# Fitting a minibinder to an archaeal protein

The target is a pyridoxamine 5'-phosphate oxidase N-terminal domain-containing protein from Nitrososphaerota, possibly just one domain of it. Its site consists of helical segments and loops that mix hydrophobic, polar and charged side chains.

Target sequence: MISSKVKQMIQRQQIIIVGSADKSGLSNVSPRTSFYIDQDGSIYWLELFKHKTFRNFQKNSWCSVAIFDKKKLSGYQLKGKIKIISDKKTKQEIAIKIIDKLTRLHRQRILKYTNNKIPNVIKFTTKVVYSLNPNELADSPLELDANNESMKAANMQW

Starting 65-residue binder: GSIPYPVTAKLNGKTRRLVFELFRDEDGDVVAIDLNDDDDDDDDEYRAVLDAVIERGRDLLDEQQ

Here is the predicted structure of the unmutated complex.
């Protein structure tokens, strides 16, 4: 579970950068703006196209999520696992929840891209959080909780 | 509050059964999301069905009260 400070930053920035890799380690990064953060800290987003990120997820469930405030030169990198939601009813419920919370213009674009169909839905579960503040130790994780469902106070301080 | 709305329509010479999820957005406008996985709906006939679903949805969502 991610700290409230991390959740608030994600919500303020309104964009997350999603990192994926194929089985050889060749990476891909792409932005996502259609997402929802659940009470348990899971992050759900829409995959509108079956491009490189989605194809990577089909064979490699590791994912990085980055949030960065350019003005403050600060942010977080979350590392964790994804699931492609396969249950049709669950996918529909989550996708509609995400779409309902978008602004009208953003929602119209999403529905145009998907021809008003339900897109794929990704669930991301955080395992480790790193600070992206250059004034901090770059290689030290903020969270080392063995359970991965808890975050250390250091994550909340960043 | 969303509701499912089934529609039977003739698209490109075929009788199709579609199901839409209907809800009102924050401005009160009706939104319809097609729950079918079929990828061959993208023409003027489909757009007409979608528009009709949205128009009918105003009354249906009001009746939900």
């Amino acid at each position: 579970m991610i700290s409230s400070k991390v959740k608030q930053m994600i919500q303020r920035q309104q964009i997350i950068i999603v990192g994926s890799a194929d089985k050889s380690g060749l990476s891909n990064v792409s932005p996502r703006t259609s997402f929802y953060i659940d009470q348990d800290g899971s992050i759900y987003w829409l995959e509108l196209f079956k491009h490189k990120t989605f194809r990577n997820f089909q064979k490699n469930s590791w994912c990085s999520v980055a949030i960065f405030d350019k003005k403050k030169l600060s942010g977080y990198q979350l590392k964790g696992k994804i699931k492609i939601i396969s249950d049709k009813k669950t996918k529909q419920e989550i996708a509609i929840k995400i779409i309902d919370k978008l602004t009208r213009l953003h929602r119209q674009r999403i529905l145009k891209y998907t021809n008003n169909k339900i897109p794929n839905v990704i669930k991301f579960t955080t395992k480790v959080v790193y600070s992206l503040n250059p004034n901090e130790l770059a290689d030290s994780p903020l969270e080392l909780d063995a359970n991965n469902e808890s975050m250390k106070a250091a994550n909340m301080q960043w | 509050g969303s509701i499912p709305y089934p529609v039977t329509a003739k698209l490109n010479g075929k009788t199709r059964r579609l199901v839409f999820e209907l809800f009102r957005d924050e401005d009160g406008d009706v939104v319809a999301i097609d729950l079918n996985d079929d990828d061959d709906d993208d023409d003027d006939e489909y757009r007409a069905v979608l528009d009709a679903v949205i128009e009918r949805g105003r009354d249906l969502l009001d009746e939900q009260q």

All structures and outcomes here are computed predictions, so real molecules may bind differently or not at all. Every mutant alters the binder and is compared with its parent, the best design so far. Initially that is the starting design, which has no reliable placement on the target.

## The binder's second and third strands and adjoining loops

Problem: What follows from changing alanine 32 to methionine in the third strand and aspartate 38 to glutamine in a loop?

Solution: The modelled interaction gets weaker, and the mutant is dropped. The mutations add bulk and remove a charge, but neither design docks clearly enough to explain the loss.

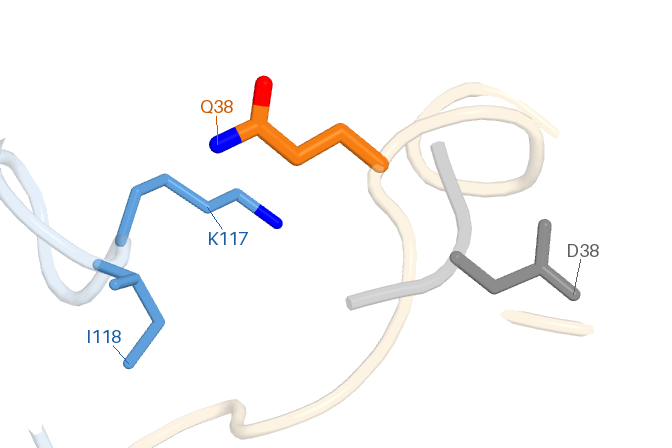
Aspartate 38 to glutamine near target Lys117 and Ile118, with the old binder laid onto the new pose, the old side chain gray, the new orange and target residues blue. Dashes in these pictures mark polar contacts in a single prediction; a bond that most other predictions lack is treated as absent in the text.

Problem: How do two strand mutations, phenylalanine 23 to glutamine and aspartate 34 to glutamate, fare?

Solution: They weaken the modelled interaction. An aromatic ring is lost and an acid lengthened, with the binder's position still uncertain.

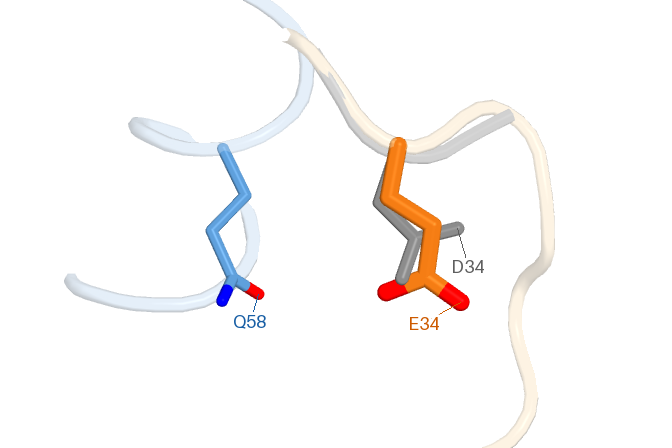
Aspartate 34 to glutamate near target Gln58, with the old binder laid onto the new pose.

Problem: What about phenylalanine 23 to valine, aspartate 27 to glutamate, aspartate 34 to tryptophan and aspartate 37 to glutamate?

Solution: Again the modelled interaction is weaker. Strand side chains change size and loop acids lengthen, but there are no dependable contacts to interpret.

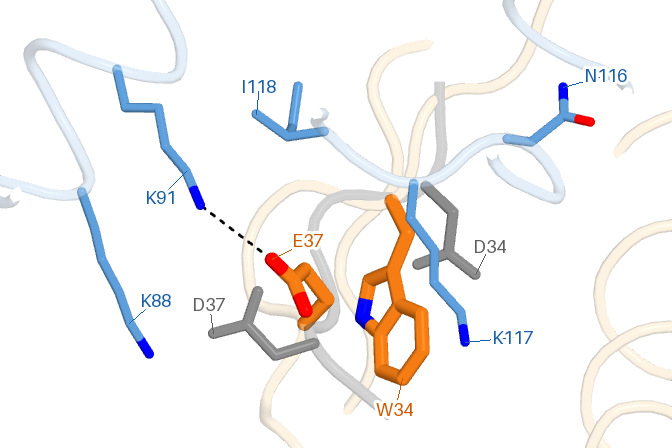
Aspartate 34 to tryptophan and aspartate 37 to glutamate, with target Lys88, Lys91, Asn116, Lys117 and Ile118.

Problem: What comes of combining glutamate 26 to glutamine, aspartate 27 to serine, aspartate 29 to isoleucine and leucine 35 to tyrosine?

Solution: A weaker modelled interaction results. Three negative charges disappear around the turn between the strands, though without a settled pose the cause is unknown.

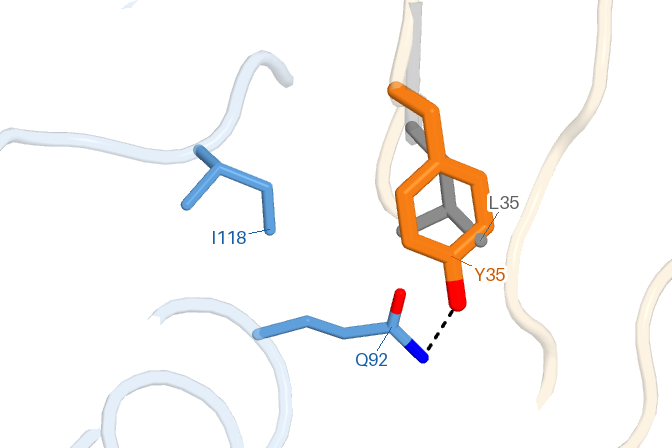
Leucine 35 to tyrosine, with target Gln92 and Ile118.

Problem: In the third strand, what do isoleucine 33 to leucine and aspartate 34 to asparagine do?

Solution: The modelled interaction stays about the same. Shifting a hydrophobic branch and neutralizing an acid leave the docking unresolved, and the starting design is retained.

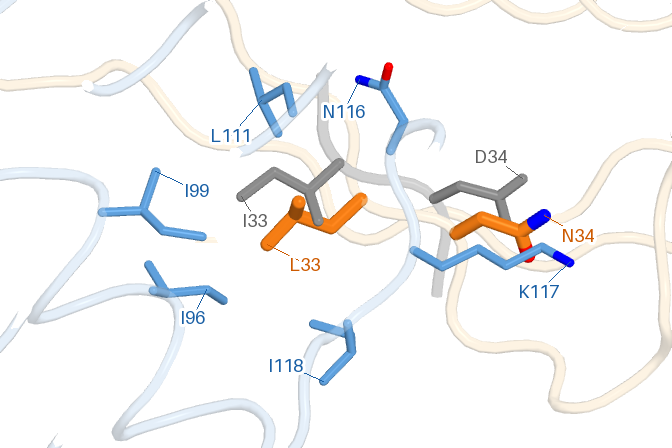
Isoleucine 33 to leucine and aspartate 34 to asparagine, with target residues including Ile99, Asn116 and Ile118.

Problem: What happens when phenylalanine 23 to glutamine is paired with the loop mutation aspartate 41 to asparagine?

Solution: This pair weakens the modelled interaction, with no trustworthy pose to show why. The starting sequence remains the best design so far.

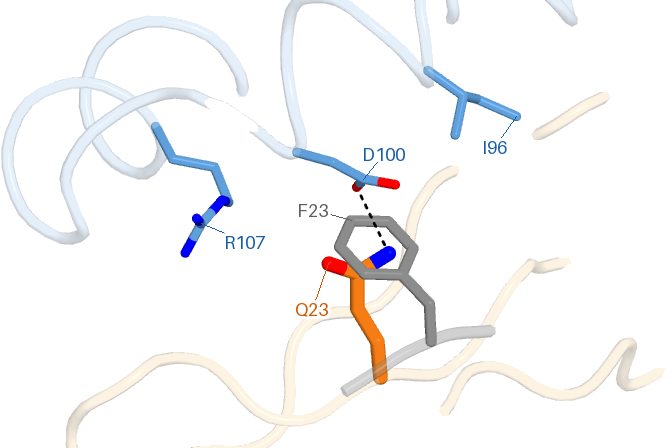
Phenylalanine 23 to glutamine, with target Ile96, Asp100 and Arg107.

Problem: On either side of the turn, what is the effect of aspartate 25 to alanine and aspartate 29 to glutamate?

Solution: The modelled interaction gets stronger, and both mutations are kept. The binder now takes a definite position, with its Ala25 against target Asp100. Its Glu29 lies along target Arg104, forms a salt bridge with Arg107 and hydrogen-bonds to Gln108. Alanine plausibly removes repulsion from Asp100, while the longer glutamate may reach the arginines more easily, but their contributions cannot be separated.

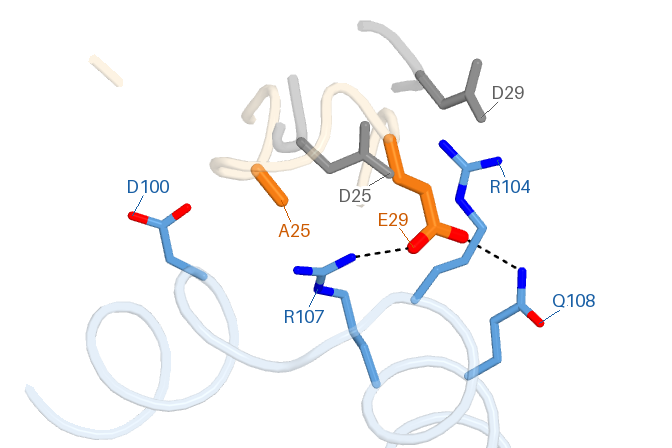
Aspartate 25 to alanine and aspartate 29 to glutamate, with target Asp100, Arg104, Arg107 and Gln108.

## The target's isoleucines and their polar neighbours

Problem: How does the binder respond to alanine 25 to lysine with isoleucine 33 to histidine?

Solution: Its modelled interaction becomes far weaker, and it no longer docks reliably. Binder Ala25 rests on target Asp100 in the parent, and binder Ile33 on target Ile118. Lysine could attract aspartate but may be too long here, and polar histidine may suit the hydrophobic surface poorly. Either could be responsible.

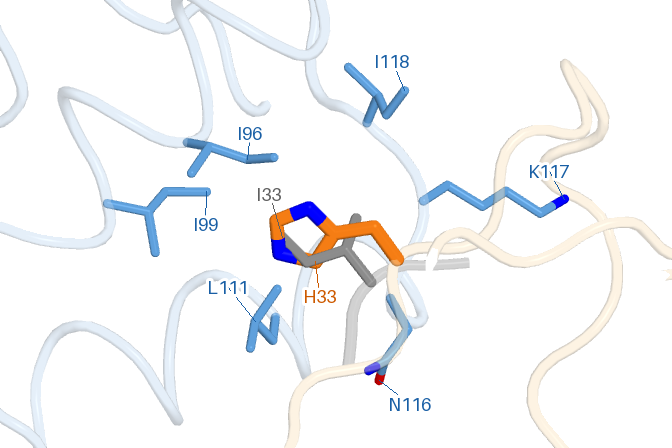
Isoleucine 33 to histidine, with target residues including Ile96, Ile99, Leu111 and Ile118.

Problem: What results from glutamate 21 to phenylalanine in the second strand and aspartate 27 to asparagine in the turn?

Solution: The modelled interaction weakens, so neither is kept. Binder Phe21 touches target Ile96, as glutamate does. Binder Asn27 offers only a hydrogen bond to target Arg107 in place of a salt bridge, and loses the bond to the Arg104 backbone. Nearby, binder Ala25 and Glu26 lose contacts with target Asp100 and Lys101, suggesting that the charge at position 27 helps seat the turn.

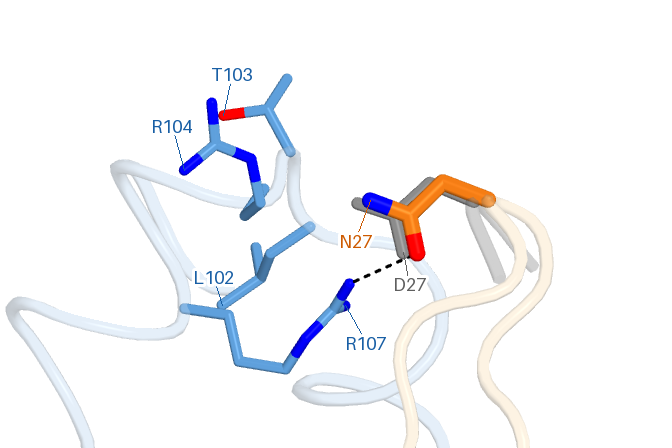
Aspartate 27 to asparagine, with target Leu102, Thr103, Arg104 and Arg107.

Problem: What do isoleucine 33 to leucine and aspartate 34 to asparagine do in the current design?

Solution: This time the modelled interaction grows stronger, and both are carried forward. Binder Leu33 reaches target Ile99 as well as Ile118. Binder Asn34 gives up the salt bridge to target Lys117 but keeps its backbone pairing with Asn116 and extends it to Ile118.

Elsewhere, binder Phe23 gains contact with target Ile99 and binder Asp27 a salt bridge to target Arg104, although some packing against Lys101 and Arg107 is lost. The same pair makes little difference in the starting design, so its benefit appears to depend on the mutations at positions 25 and 29.

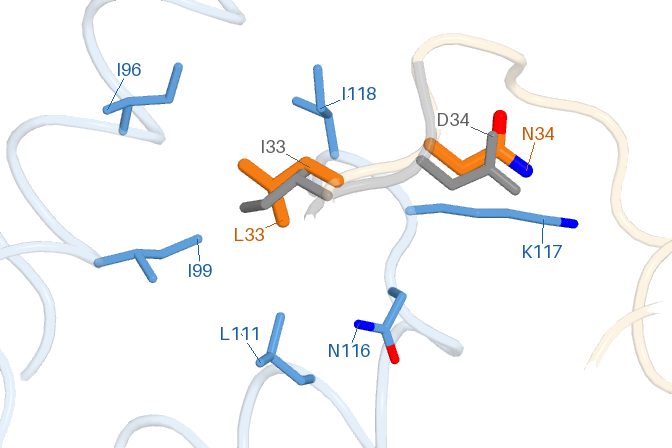
Isoleucine 33 to leucine and aspartate 34 to asparagine, with target residues including Ile99, Asn116, Lys117 and Ile118.

Problem: Where do glutamate 21 to valine and, in the binder's helix, aspartate 43 to glutamine lead?

Solution: They lead to a stronger modelled interaction and are both retained. Binder Val21 loses a hydrogen bond to target Gln92 but still sits against Gln92 and Ile96. Binder position 43, previously without a lasting contact, hydrogen-bonds to target Asn115 as binder Asp42 lets go of it. Valine's preference for strands or glutamine's longer reach could account for the gain.

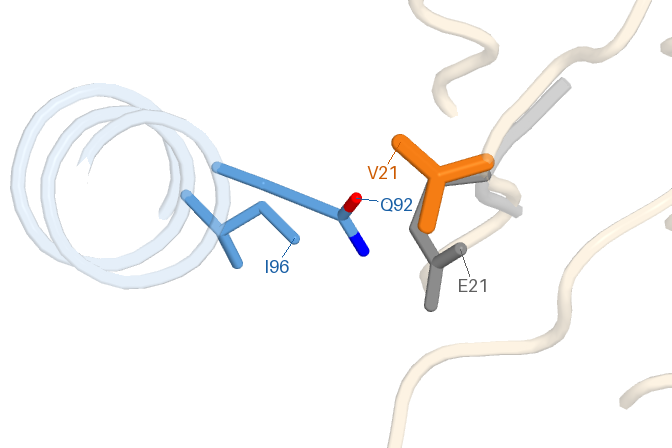
Glutamate 21 to valine, with target Gln92 and Ile96.

## The third strand, between the target's arginines and its asparagine loop

Problem: What is the effect of valine 31 to proline with asparagine 34 to glutamine?

Solution: The modelled interaction is far weaker, and the mutant, whose placement is uncertain, is dropped. In the parent, binder Val31 covers target Leu111, and binder Asn34 pairs with the backbone of target Asn116 and Ile118. Proline lacks a backbone amide hydrogen and may distort this strand, though glutamine could share the blame.

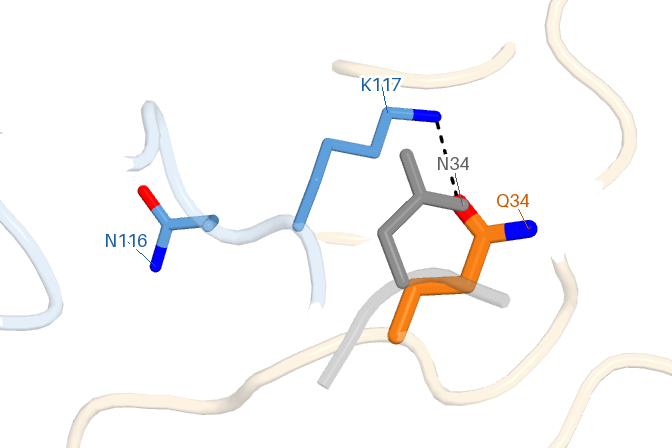
Asparagine 34 to glutamine, with target Asn116 and Lys117.

Problem: How do glutamate 29 to tryptophan and alanine 32 to histidine fare?

Solution: They greatly weaken the modelled interaction, leaving no convincing pose. Tryptophan cannot reproduce the salt bridge from binder Glu29 to target Arg107. Binder Ala32 hydrogen-bonds through its backbone to target Asn116, a close approach that a bulky ring might disturb. Neither mutation is kept.

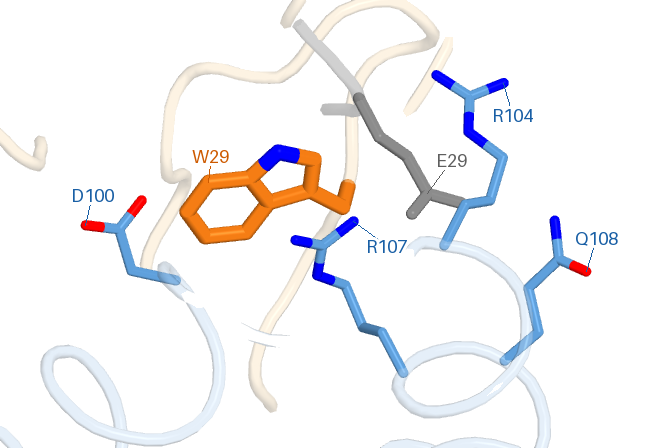
Glutamate 29 to tryptophan, laid onto the earlier design's pose, with target Asp100, Arg104, Arg107 and Gln108.

Problem: What about phenylalanine 23 to glutamine with glutamate 29 to lysine?

Solution: Here too the modelled interaction gets much weaker, and the docking becomes unclear. The mutant loses the ring that spans target Ile96, Ile99 and Asp100, and puts a positive charge where the parent faces target Arg104 and Arg107. Lost packing and charge repulsion are both plausible causes, and the parent stays.

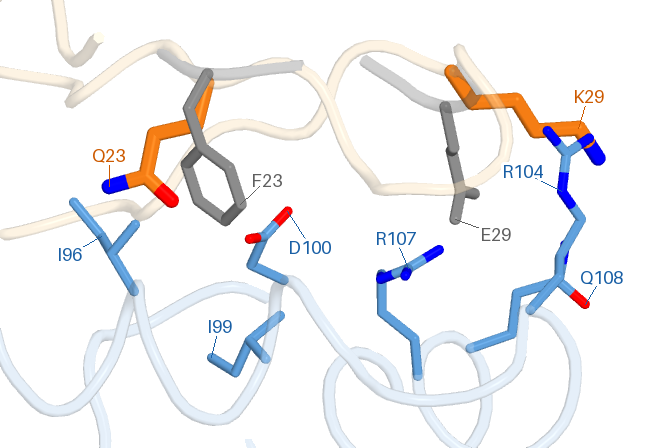
Phenylalanine 23 to glutamine and glutamate 29 to lysine, laid onto the earlier design's pose, with target residues including Ile96, Ile99, Arg104 and Arg107.

## The rim of the interface

Problem: What follows from valine 21 to arginine, glutamate 26 to arginine, aspartate 41 to tyrosine and glutamine 64 to methionine?

Solution: The modelled interaction is essentially unchanged, and the mutant is not adopted. Binder Glu26 pairs with target Lys101 but sits near the like-charged Asp100, whereas Arg26 forms its salt bridge with Asp100 instead. Binder Arg21 hydrogen-bonds to target Gln92 and still touches Ile96. Binder Tyr41 only grazes target Lys117, and Met64 makes no lasting contact. Other contacts along the target's loop come and go, so gains and losses may cancel.

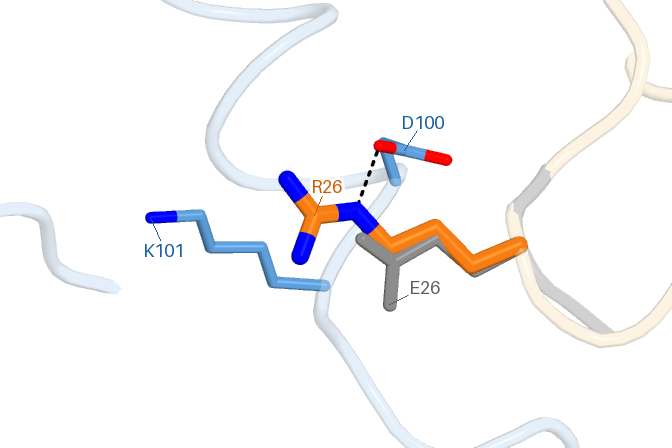
Glutamate 26 to arginine, with target Asp100 and Lys101.

Problem: What follows from proline 4 to isoleucine, valine 19 to threonine, aspartate 41 to tyrosine and aspartate 44 to alanine?

Solution: The modelled interaction strengthens, and all four are kept. Binder Ile4, in the first strand, just brushes target Gln92, while the other three positions make no persistent contact before or after. Binder Leu33 regains contact with target Ile118, the backbone of binder Asp37 bonds to target Lys117, and binder Val21 leaves target Gln92. The mutated residues' own contacts do not explain the gain, which may be indirect.

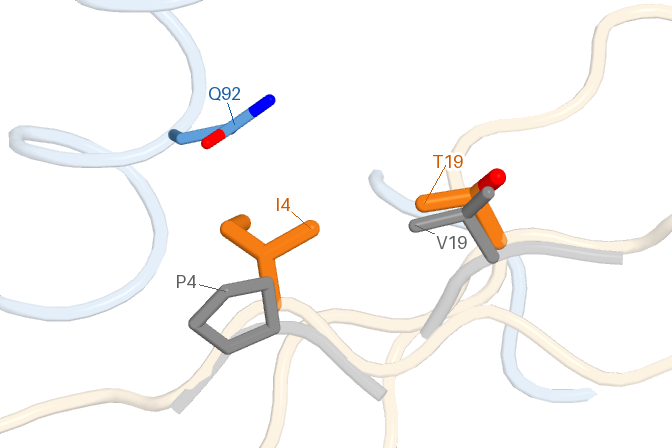
Proline 4 to isoleucine and valine 19 to threonine, with target Gln92.

## The whole interface

This last mutant is the best design overall, with a confidently predicted interface and a far stronger modelled interaction than the start.

Final sequence: GSIIYPVTAKLNGKTRRLTFVLFRAEDGEVVALNLNDDDDYDQAEYRAVLDAVIERGRDLLDEQQ

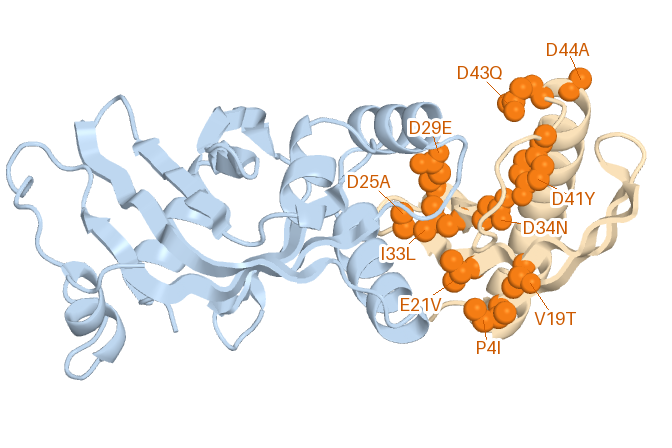
The final complex, with the target pale blue, the binder pale orange and side chains that differ from the start as orange spheres.

The predictions favor a hydrophobic strand face, with binder Phe23 over target Ile96 and Ile99, Val31 on target Leu111, Leu33 against target Ile99 and Ile118, and Leu35 beside target Gln92 and Ile118. Next to it, they favor a small, uncharged Ala25 against target Asp100, and acids at binder positions 27 and 29 for target Arg104 and Arg107.

Along the target's loop, the favored design uses the backbone of binder Ala32 and Asn34 to hold target Asn116, with Asn34 also pairing with target Ile118. The binder's helix adds hydrogen bonds from Gln43, Tyr46 and Arg47 to target Asn115.

Because every mutant combines mutations, the warnings are tentative. The predictions favor avoiding a smaller or polar replacement for binder Phe23, loss of negative charge at 27 or 29, lysine at 25, and proline or histidine in the middle of the third strand.